# Minibinder variants against a Planctomycetota acyl-CoA thioesterase

The target is an acyl-CoA thioesterase from Planctomycetota.

Target sequence: MPTPPSQRPADAPAPSNSPPDASGKERTLALRVVTMPRETNQYGTIFGGVVLSYIDQAGFVEARRHGLHRWVTASIDRVDFQAPVMLGDIVSFWTTVSRFGTKSVTVCVQVEAERFGSIESVPVTTATITMVAVDETGKPIPFRSEPTG

Starting binder sequence: GKMELQANFQIFDKEEYEQLIELLEEYEDNPEAKKLLKKVKKALKKAKKTGDYDPTKILKLFFKFLRIKLNQ

Computed backbone of the complex, before any changes:
């Protein structure tokens, strides 16, 4: 007799699909894009500013998962360009939350590229971005209860 | 905090500035974009004179553009 339906692939009783612990962080696919020629420099690599613009969008997408608020980017705190993004790449922006504040969500974005003609996915950029919930005038607002000691 | 940047294997040269200028020119009717455009052109002129294409500076200018774009 099956247990109540699970949205996970495993239907076994007492499934081992516990939430990921902090050490085993589960990441979310926020965006996947195909690079466009207009976005490249003379060397066929994607401009750093374009990568940053996608990272900004990925941060917003992740923040929405935690509340239907007006989210704005407060800062991009750390960016590590590890390898170029090339024309023809399929580029994936994976997110995890590194910190919840009362008004903010800090998101770690891992950017991976699937090179043209290869099944190999390589890391290209990592970044940390902080999103803030705001009211209709742009003033930061709490979206979570404050911690109780 | 201040942006911490590591830019291994990413090329930041005059083309990065030129691309931002092209993007800002598509927003020339926006007063904030016109102001930023002047700042970006001045930064490019300085970078050409010094040969110093500071990746942090150009990426901060891109971030300002993103704020303008999202508020439109």
């Amino acid at each position: 007799m099956p247990t109540p339906p699970s949205q996970r692939p495993a239907d076994a009783p007492a499934p081992s699909n516990s939430p990921p612990d902090a050490s085993g962080k589960e990441r979310t696919l926020a965006l996947r894009v195909v690079t466009m020629p207009r976005e490249t420099n003379q060397y066929g690599t994607i401009f750093g500013g374009v990568v940053l613009s996608y990272i900004d969008q990925a941060g917003f997408v992740e923040a929405r998962r935690h509340g239907l608020h007006r989210w704005v980017t407060a800062s991009i705190d750390r960016v590590d360009f590890q390898a170029p993004v090339m024309l023809g790449d399929i580029v994936s922006f994976w997110t995890t939350v590194s910190r919840f504040g009362t008004k903010s969500v800090t998101v770690c974005v891992q950017v991976e590229a699937e090179r043209f003609g290869s099944i190999e996915s390589v890391p290209v950029t990592t970044a940390t971005i902080t999103m803030v919930a705001v009211d209709e005038t742009g003033k930061p607002i709490p979206f979570r209860s404050e911690p109780t000691g | 905090g201040k942006m911490e940047l590591q830019a291994n294997f990413q090329i930041f040269d005059k083309e990065e500035y030129e691309q931002l200028i092209e993007l800002l020119e598509e927003y020339e009717d926006n007063p904030e974009a016109k102001k930023l455009l002047k700042k970006v052109k001045k930064a490019l002129k300085k970078a050409k004179k010094t040969g110093d294409y500071d990746p942090t500076k150009i990426l901060k200018l891109f971030f300002k553009f993103l704020r303008i774009k999202l508020n439109q």

However plausible they look, all structures and binding effects described here are computed predictions, not measurements.

## 1. F to I at position 62

Substituting F to I at binder position 62 weakens the modelled interaction. In the parent sequence, F62 on the third helix rests against target G49, whereas the mutant cannot be placed reliably on the target. A flat ring probably covers the exposed backbone at this glycine better than branched isoleucine does. F62 stays.

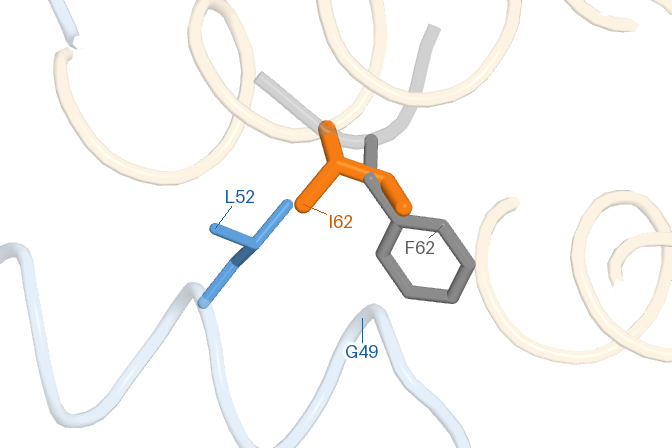
F to I at binder position 62, with the old side chain in gray, the new one in orange and target G49 and L52 in blue. Here and below, any dashes link polar atoms that lie close in one sampled model; the text counts only contacts that most of the models share.

## 2. E to Y at position 26

With E to Y at position 26, predicted affinity is essentially unchanged. Neither side chain at this first-helix site makes a lasting contact with the target. Elsewhere, binder F9 gains a contact with target Q82, and binder N8 loses its backbone hydrogen bond to target F81. The parent sequence is retained.

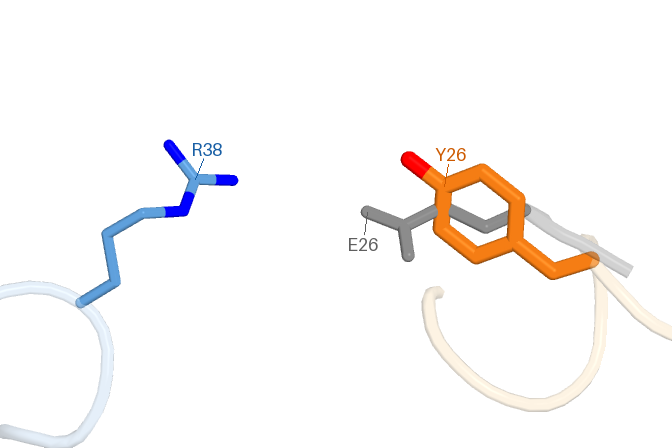
E to Y at binder position 26, shown with target R38.

## 3. E to G at position 15 and R to K at position 67

This mutant combines E to G at position 15 with R to K at position 67, and the modelled interaction holds steady. Binder E15 lies against target N41, Q42 and F47 and hydrogen-bonds to Q42, while glycine only grazes F47. Both residues at position 67 make marginal contact around target T73. The E15 contacts thus appear dispensable, at least in this pairing. Neither substitution is kept.

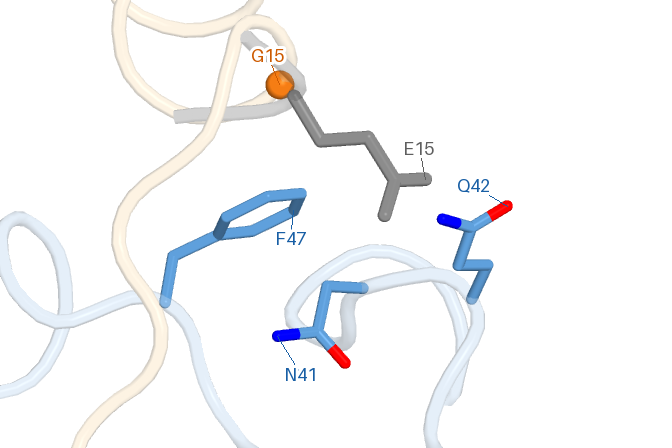
E to G at binder position 15, with target N41, Q42 and F47.

## 4. M to N at position 3

Predicted affinity falls with M to N at position 3. Binder M3, just ahead of the strand, only brushes target I76 and D77, and the mutant has no dependable bound arrangement. A nonpolar side chain may suit the neighborhood of I76, but such faint contacts explain little. M3 remains.

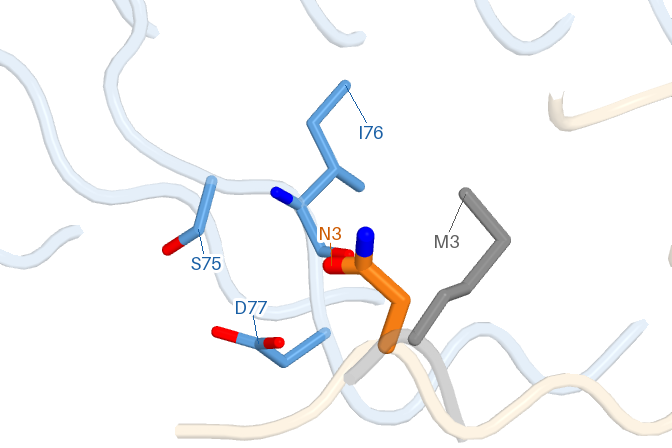
M to N at binder position 3, near target S75, I76 and D77.

## 5. I to N at position 11

The substitution I to N at position 11 makes the modelled interaction weaker. Binder loop residue I11 sits against target Y43, and with asparagine the binder's placement becomes uncertain. The likely cost is the loss of a hydrophobic partner for the tyrosine ring. The parent sequence keeps I11.

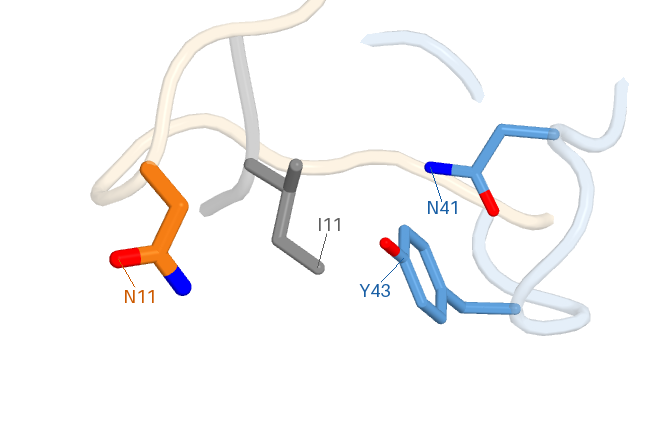
I to N at binder position 11, with the mutant overlaid on the parent's pose beside target N41 and Y43.

## 6. Q to K at position 6

Changing Q to K at position 6 raises predicted affinity. Both residues, on the binder's strand, form backbone hydrogen bonds with target V79 and F81 and lie against D80. Lysine might complement that aspartate, but no salt bridge appears, so the local contacts leave the gain unexplained. Nearby, binder E4 shifts its backbone pairing from target D77 to R78, and binder N8 loses its bond to target F81. This mutant becomes the parent sequence.

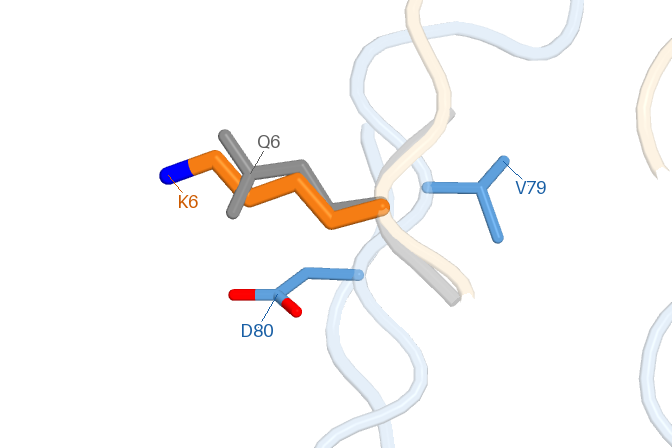
Q to K at binder position 6, alongside target V79 and D80.

## 7. F to Y at position 62

The modelled interaction is about as strong after F to Y at position 62. Tyrosine covers target G49 just as phenylalanine does. Taken with the isoleucine mutant, this suggests that the aromatic ring matters and an added hydroxyl is merely tolerated. F62 is retained.

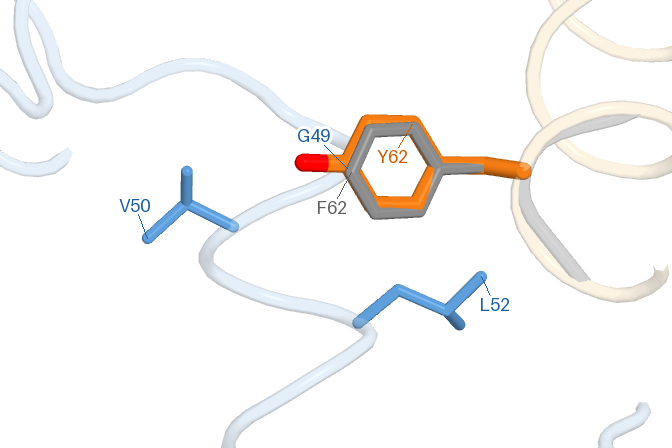
F to Y at binder position 62, with target G49, V50 and L52.

## 8. E to L at position 15 and R to H at position 67

Pairing E to L at position 15 with R to H at position 67 lowers predicted affinity sharply. In the parent sequence, E15 hydrogen-bonds to target Q42 and R67 skims target T73; the mutant yields no reliable complex. Since glycine is tolerated at position 15 in mutant 3, lost hydrogen bonds alone are an unlikely cause. Leucine may fit the polar target loop poorly, or histidine may be responsible. Both are discarded.

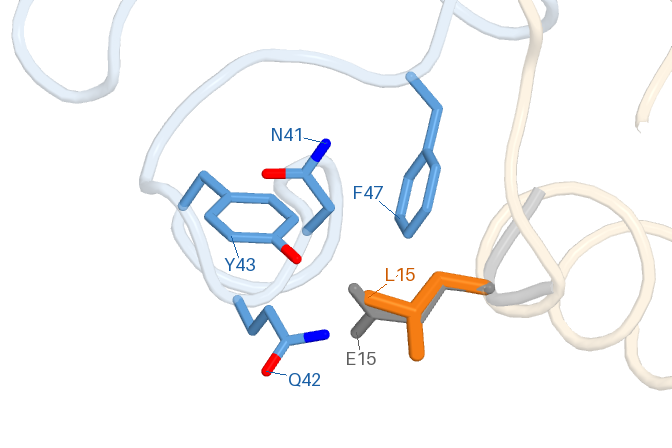
E to L at binder position 15, with the mutant superposed on the parent's pose near target N41, Q42, Y43 and F47.

## 9. Q to Y at position 10

With Q to Y at position 10, the modelled interaction gets weaker. Binder Q10 hydrogen-bonds to the backbone of target I46 and contacts G48 and F81. Tyrosine keeps the latter two contacts, reaches target P84 and bonds to the V85 backbone instead. The bond to I46 may be worth more than these additions, although binder E4 also loses backbone bonds to target D77 and R78. Q10 stays.

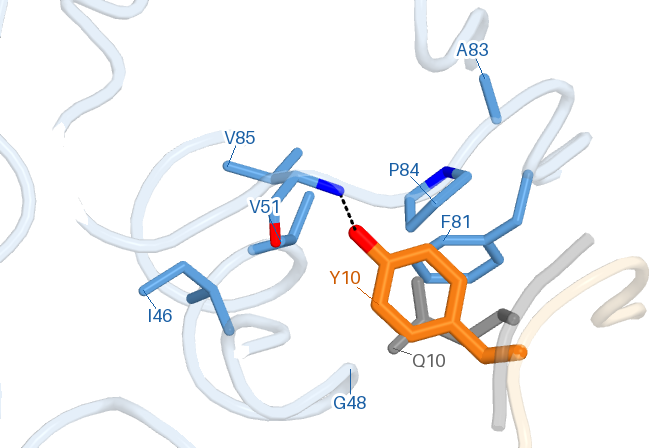
Q to Y at binder position 10, among target residues including I46, F81, P84 and V85.

## 10. E to F at position 16

A large fall in predicted affinity follows E to F at position 16. Binder E16, on the first helix, rests on target F47 and hydrogen-bonds to the backbone of G48 and G49, where a target helix begins. The mutant finds no well-defined position. A carboxylate suits the free amide groups at the start of a helix, and phenylalanine probably leaves them unsatisfied. The parent sequence is unchanged.

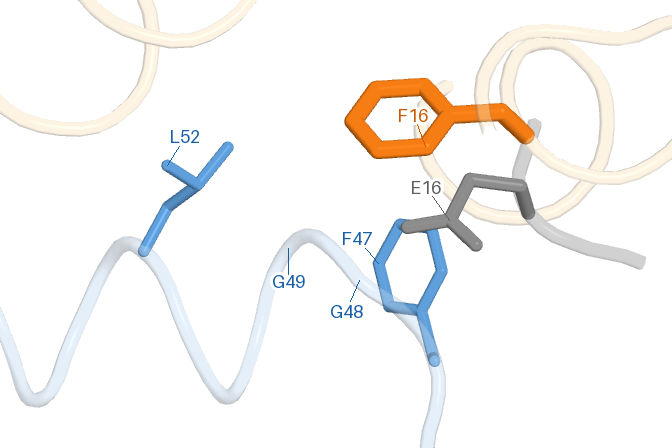
E to F at binder position 16, with target F47, G48, G49 and L52.

## 11. L to V at position 5

The substitution L to V at position 5 makes the modelled interaction much stronger. Leucine contacts target V79 and F81, and valine only F81. However, binder M3 now settles against target I76, binder E4 pairs with the backbone of target D77 in place of R78, and binder R67 hydrogen-bonds to target T73. Valine is smaller and favors strand geometry, which may let its neighbors seat better. V5 is carried forward.

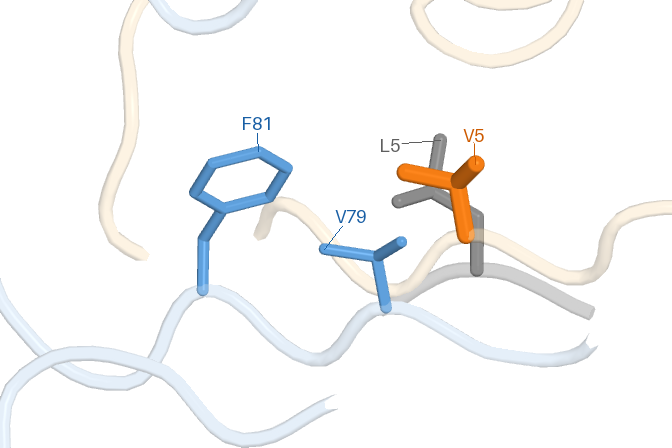
L to V at binder position 5, next to target V79 and F81.

## 12. F to G at position 9 and L to R at position 70

Predicted affinity rises when F to G at position 9 accompanies L to R at position 70. Binder position 9 trades contact with target Q82 for a backbone hydrogen bond to F81, perhaps through glycine's flexibility. Where L70 hardly reaches target D56, R70 forms a salt bridge with it and lies against target F60.

Binder R67 gives up its links to target D56 and T73 and bonds to the A74 backbone, while binder F63 gains contact with target S75. Either substitution could account for the improvement, and both enter the parent sequence.

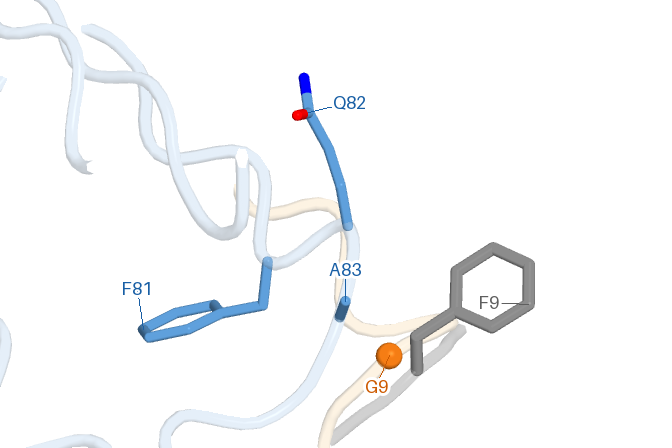
F to G at binder position 9, beside target F81, Q82 and A83.

## 13. G to W at position 9 and E to I at position 16

Together, G to W at position 9 and E to I at position 16 greatly weaken the modelled interaction. The parent sequence bonds to target F81 through G9 and to target G48 and G49 through E16, but the mutant cannot be positioned with confidence. Losing E16 could suffice, as mutant 10 suggests, though tryptophan may also strain the binder's loop. Neither is adopted.

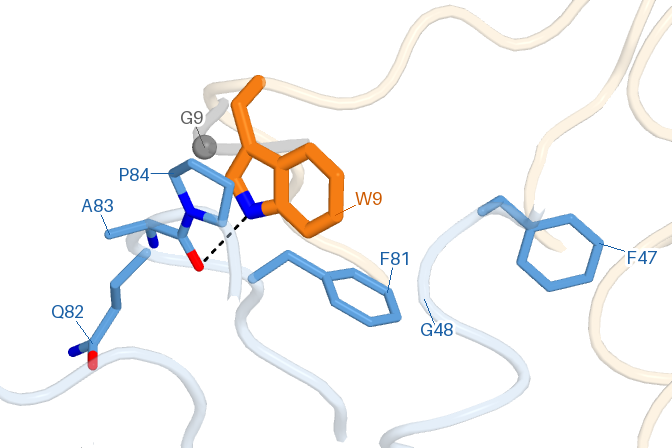
G to W at binder position 9, with target residues including F47, F81 and Q82.

## 14. K to R at position 6

Predicted affinity stays level with K to R at position 6. Arginine preserves the backbone bonds to target V79 and F81 and the contact with D80. It also brings its positive charge near target R78, with no evident net penalty. K6 remains.

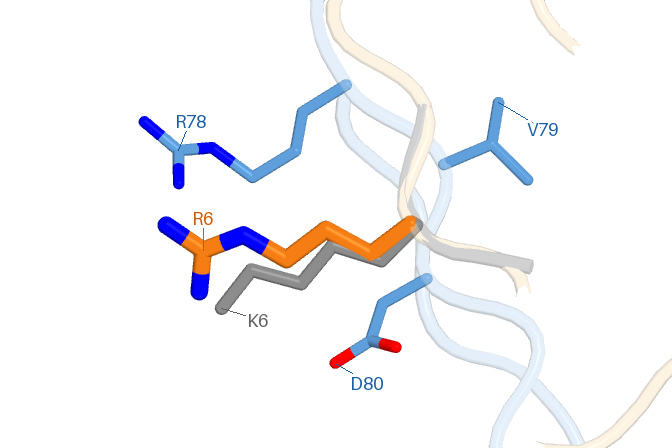
K to R at binder position 6, alongside target R78, V79 and D80.

## 15. K to N at position 6

Substituting K to N at position 6 leaves the modelled interaction much the same. Asparagine repeats lysine's contacts with target V79, D80 and F81. Because a neutral residue does as well here, charge alone is unlikely to explain lysine's earlier advantage over glutamine. The parent sequence keeps K6.

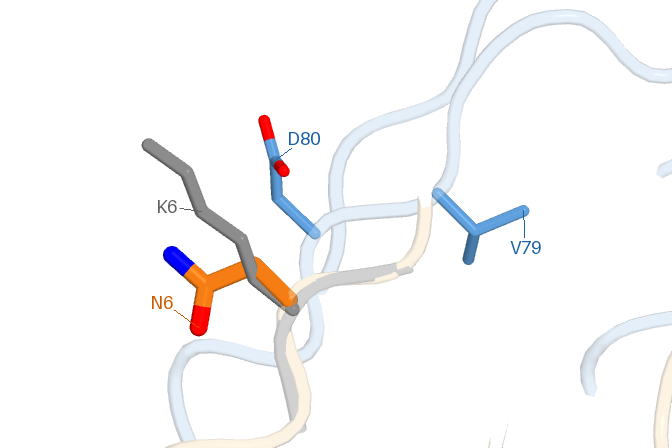
K to N at binder position 6, with target V79 and D80.

## 16. E to K at position 4 and Q to W at position 10

For the mutant carrying E to K at position 4 and Q to W at position 10, predicted affinity falls. Binder K4 maintains the strand pairing but puts a positive charge beside target R78. Binder W10 spreads across target G48, V51, F81 and A83 to V85, bonding to the A83 backbone instead of I46. Hydrogen bonds from binder G9 to target F81 and binder D13 to target Y43 also disappear. Repulsion, loop displacement or both may be responsible, and neither substitution is kept.

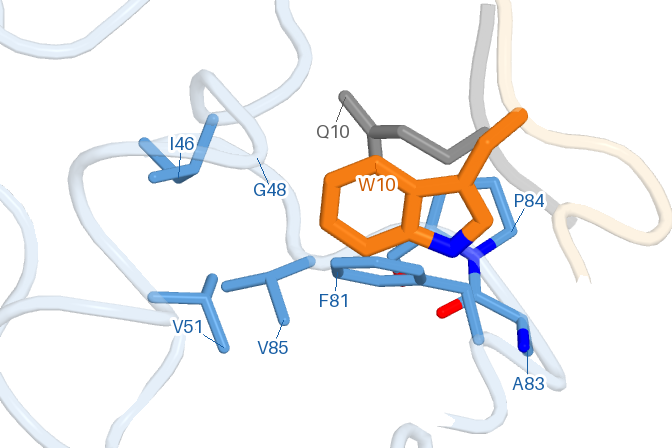
Q to W at binder position 10, among target residues including I46, V51, F81 and A83.

## Best design and target preferences

The best design carries L to V at position 5, Q to K at position 6, F to G at position 9 and L to R at position 70. Its interface is modelled with confidence, and its predicted affinity is far above that of the starting binder.

Final binder sequence: GKMEVKANGQIFDKEEYEQLIELLEEYEDNPEAKKLLKKVKKALKKAKKTGDYDPTKILKLFFKFLRIKRNQ

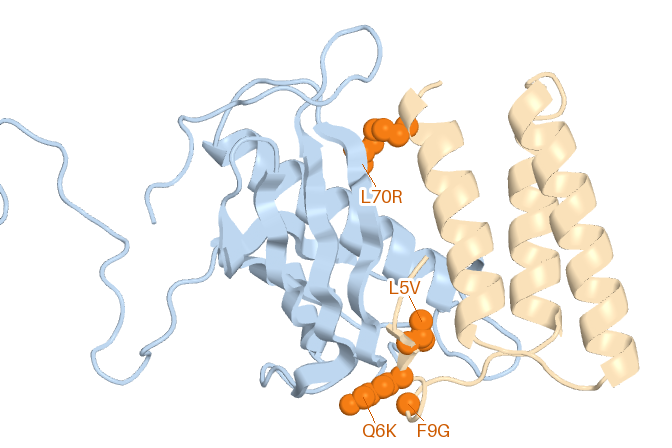
The final complex, with the target in pale blue, the binder in pale orange and side chains that differ from the start as orange spheres.

The predictions favor a binder strand at positions 4 to 6 that pairs with the target backbone from D77 to F81. Compact valine is preferred over leucine at position 5, while K, R and N serve about equally at position 6. In the following loop and helix, the models favor binder Q10 bonding to target I46, hydrophobic I11 against target Y43, and especially the E16 carboxylate at target G48 and G49. The third helix supplies nonpolar contacts through L59, F63 and L66, and does best with an aromatic ring at position 62. Binder G9 and R70 are favored as a pair, engaging target F81 and D56 respectively.

The predictions disfavor hydrophobic replacements for binder E16, asparagine at positions 3 and 11, and isoleucine at position 62. Aromatic residues at position 10 add contacts without raising predicted affinity. Binder K4, W9, L15 and H67 also warrant caution, although each appears only in a double mutant.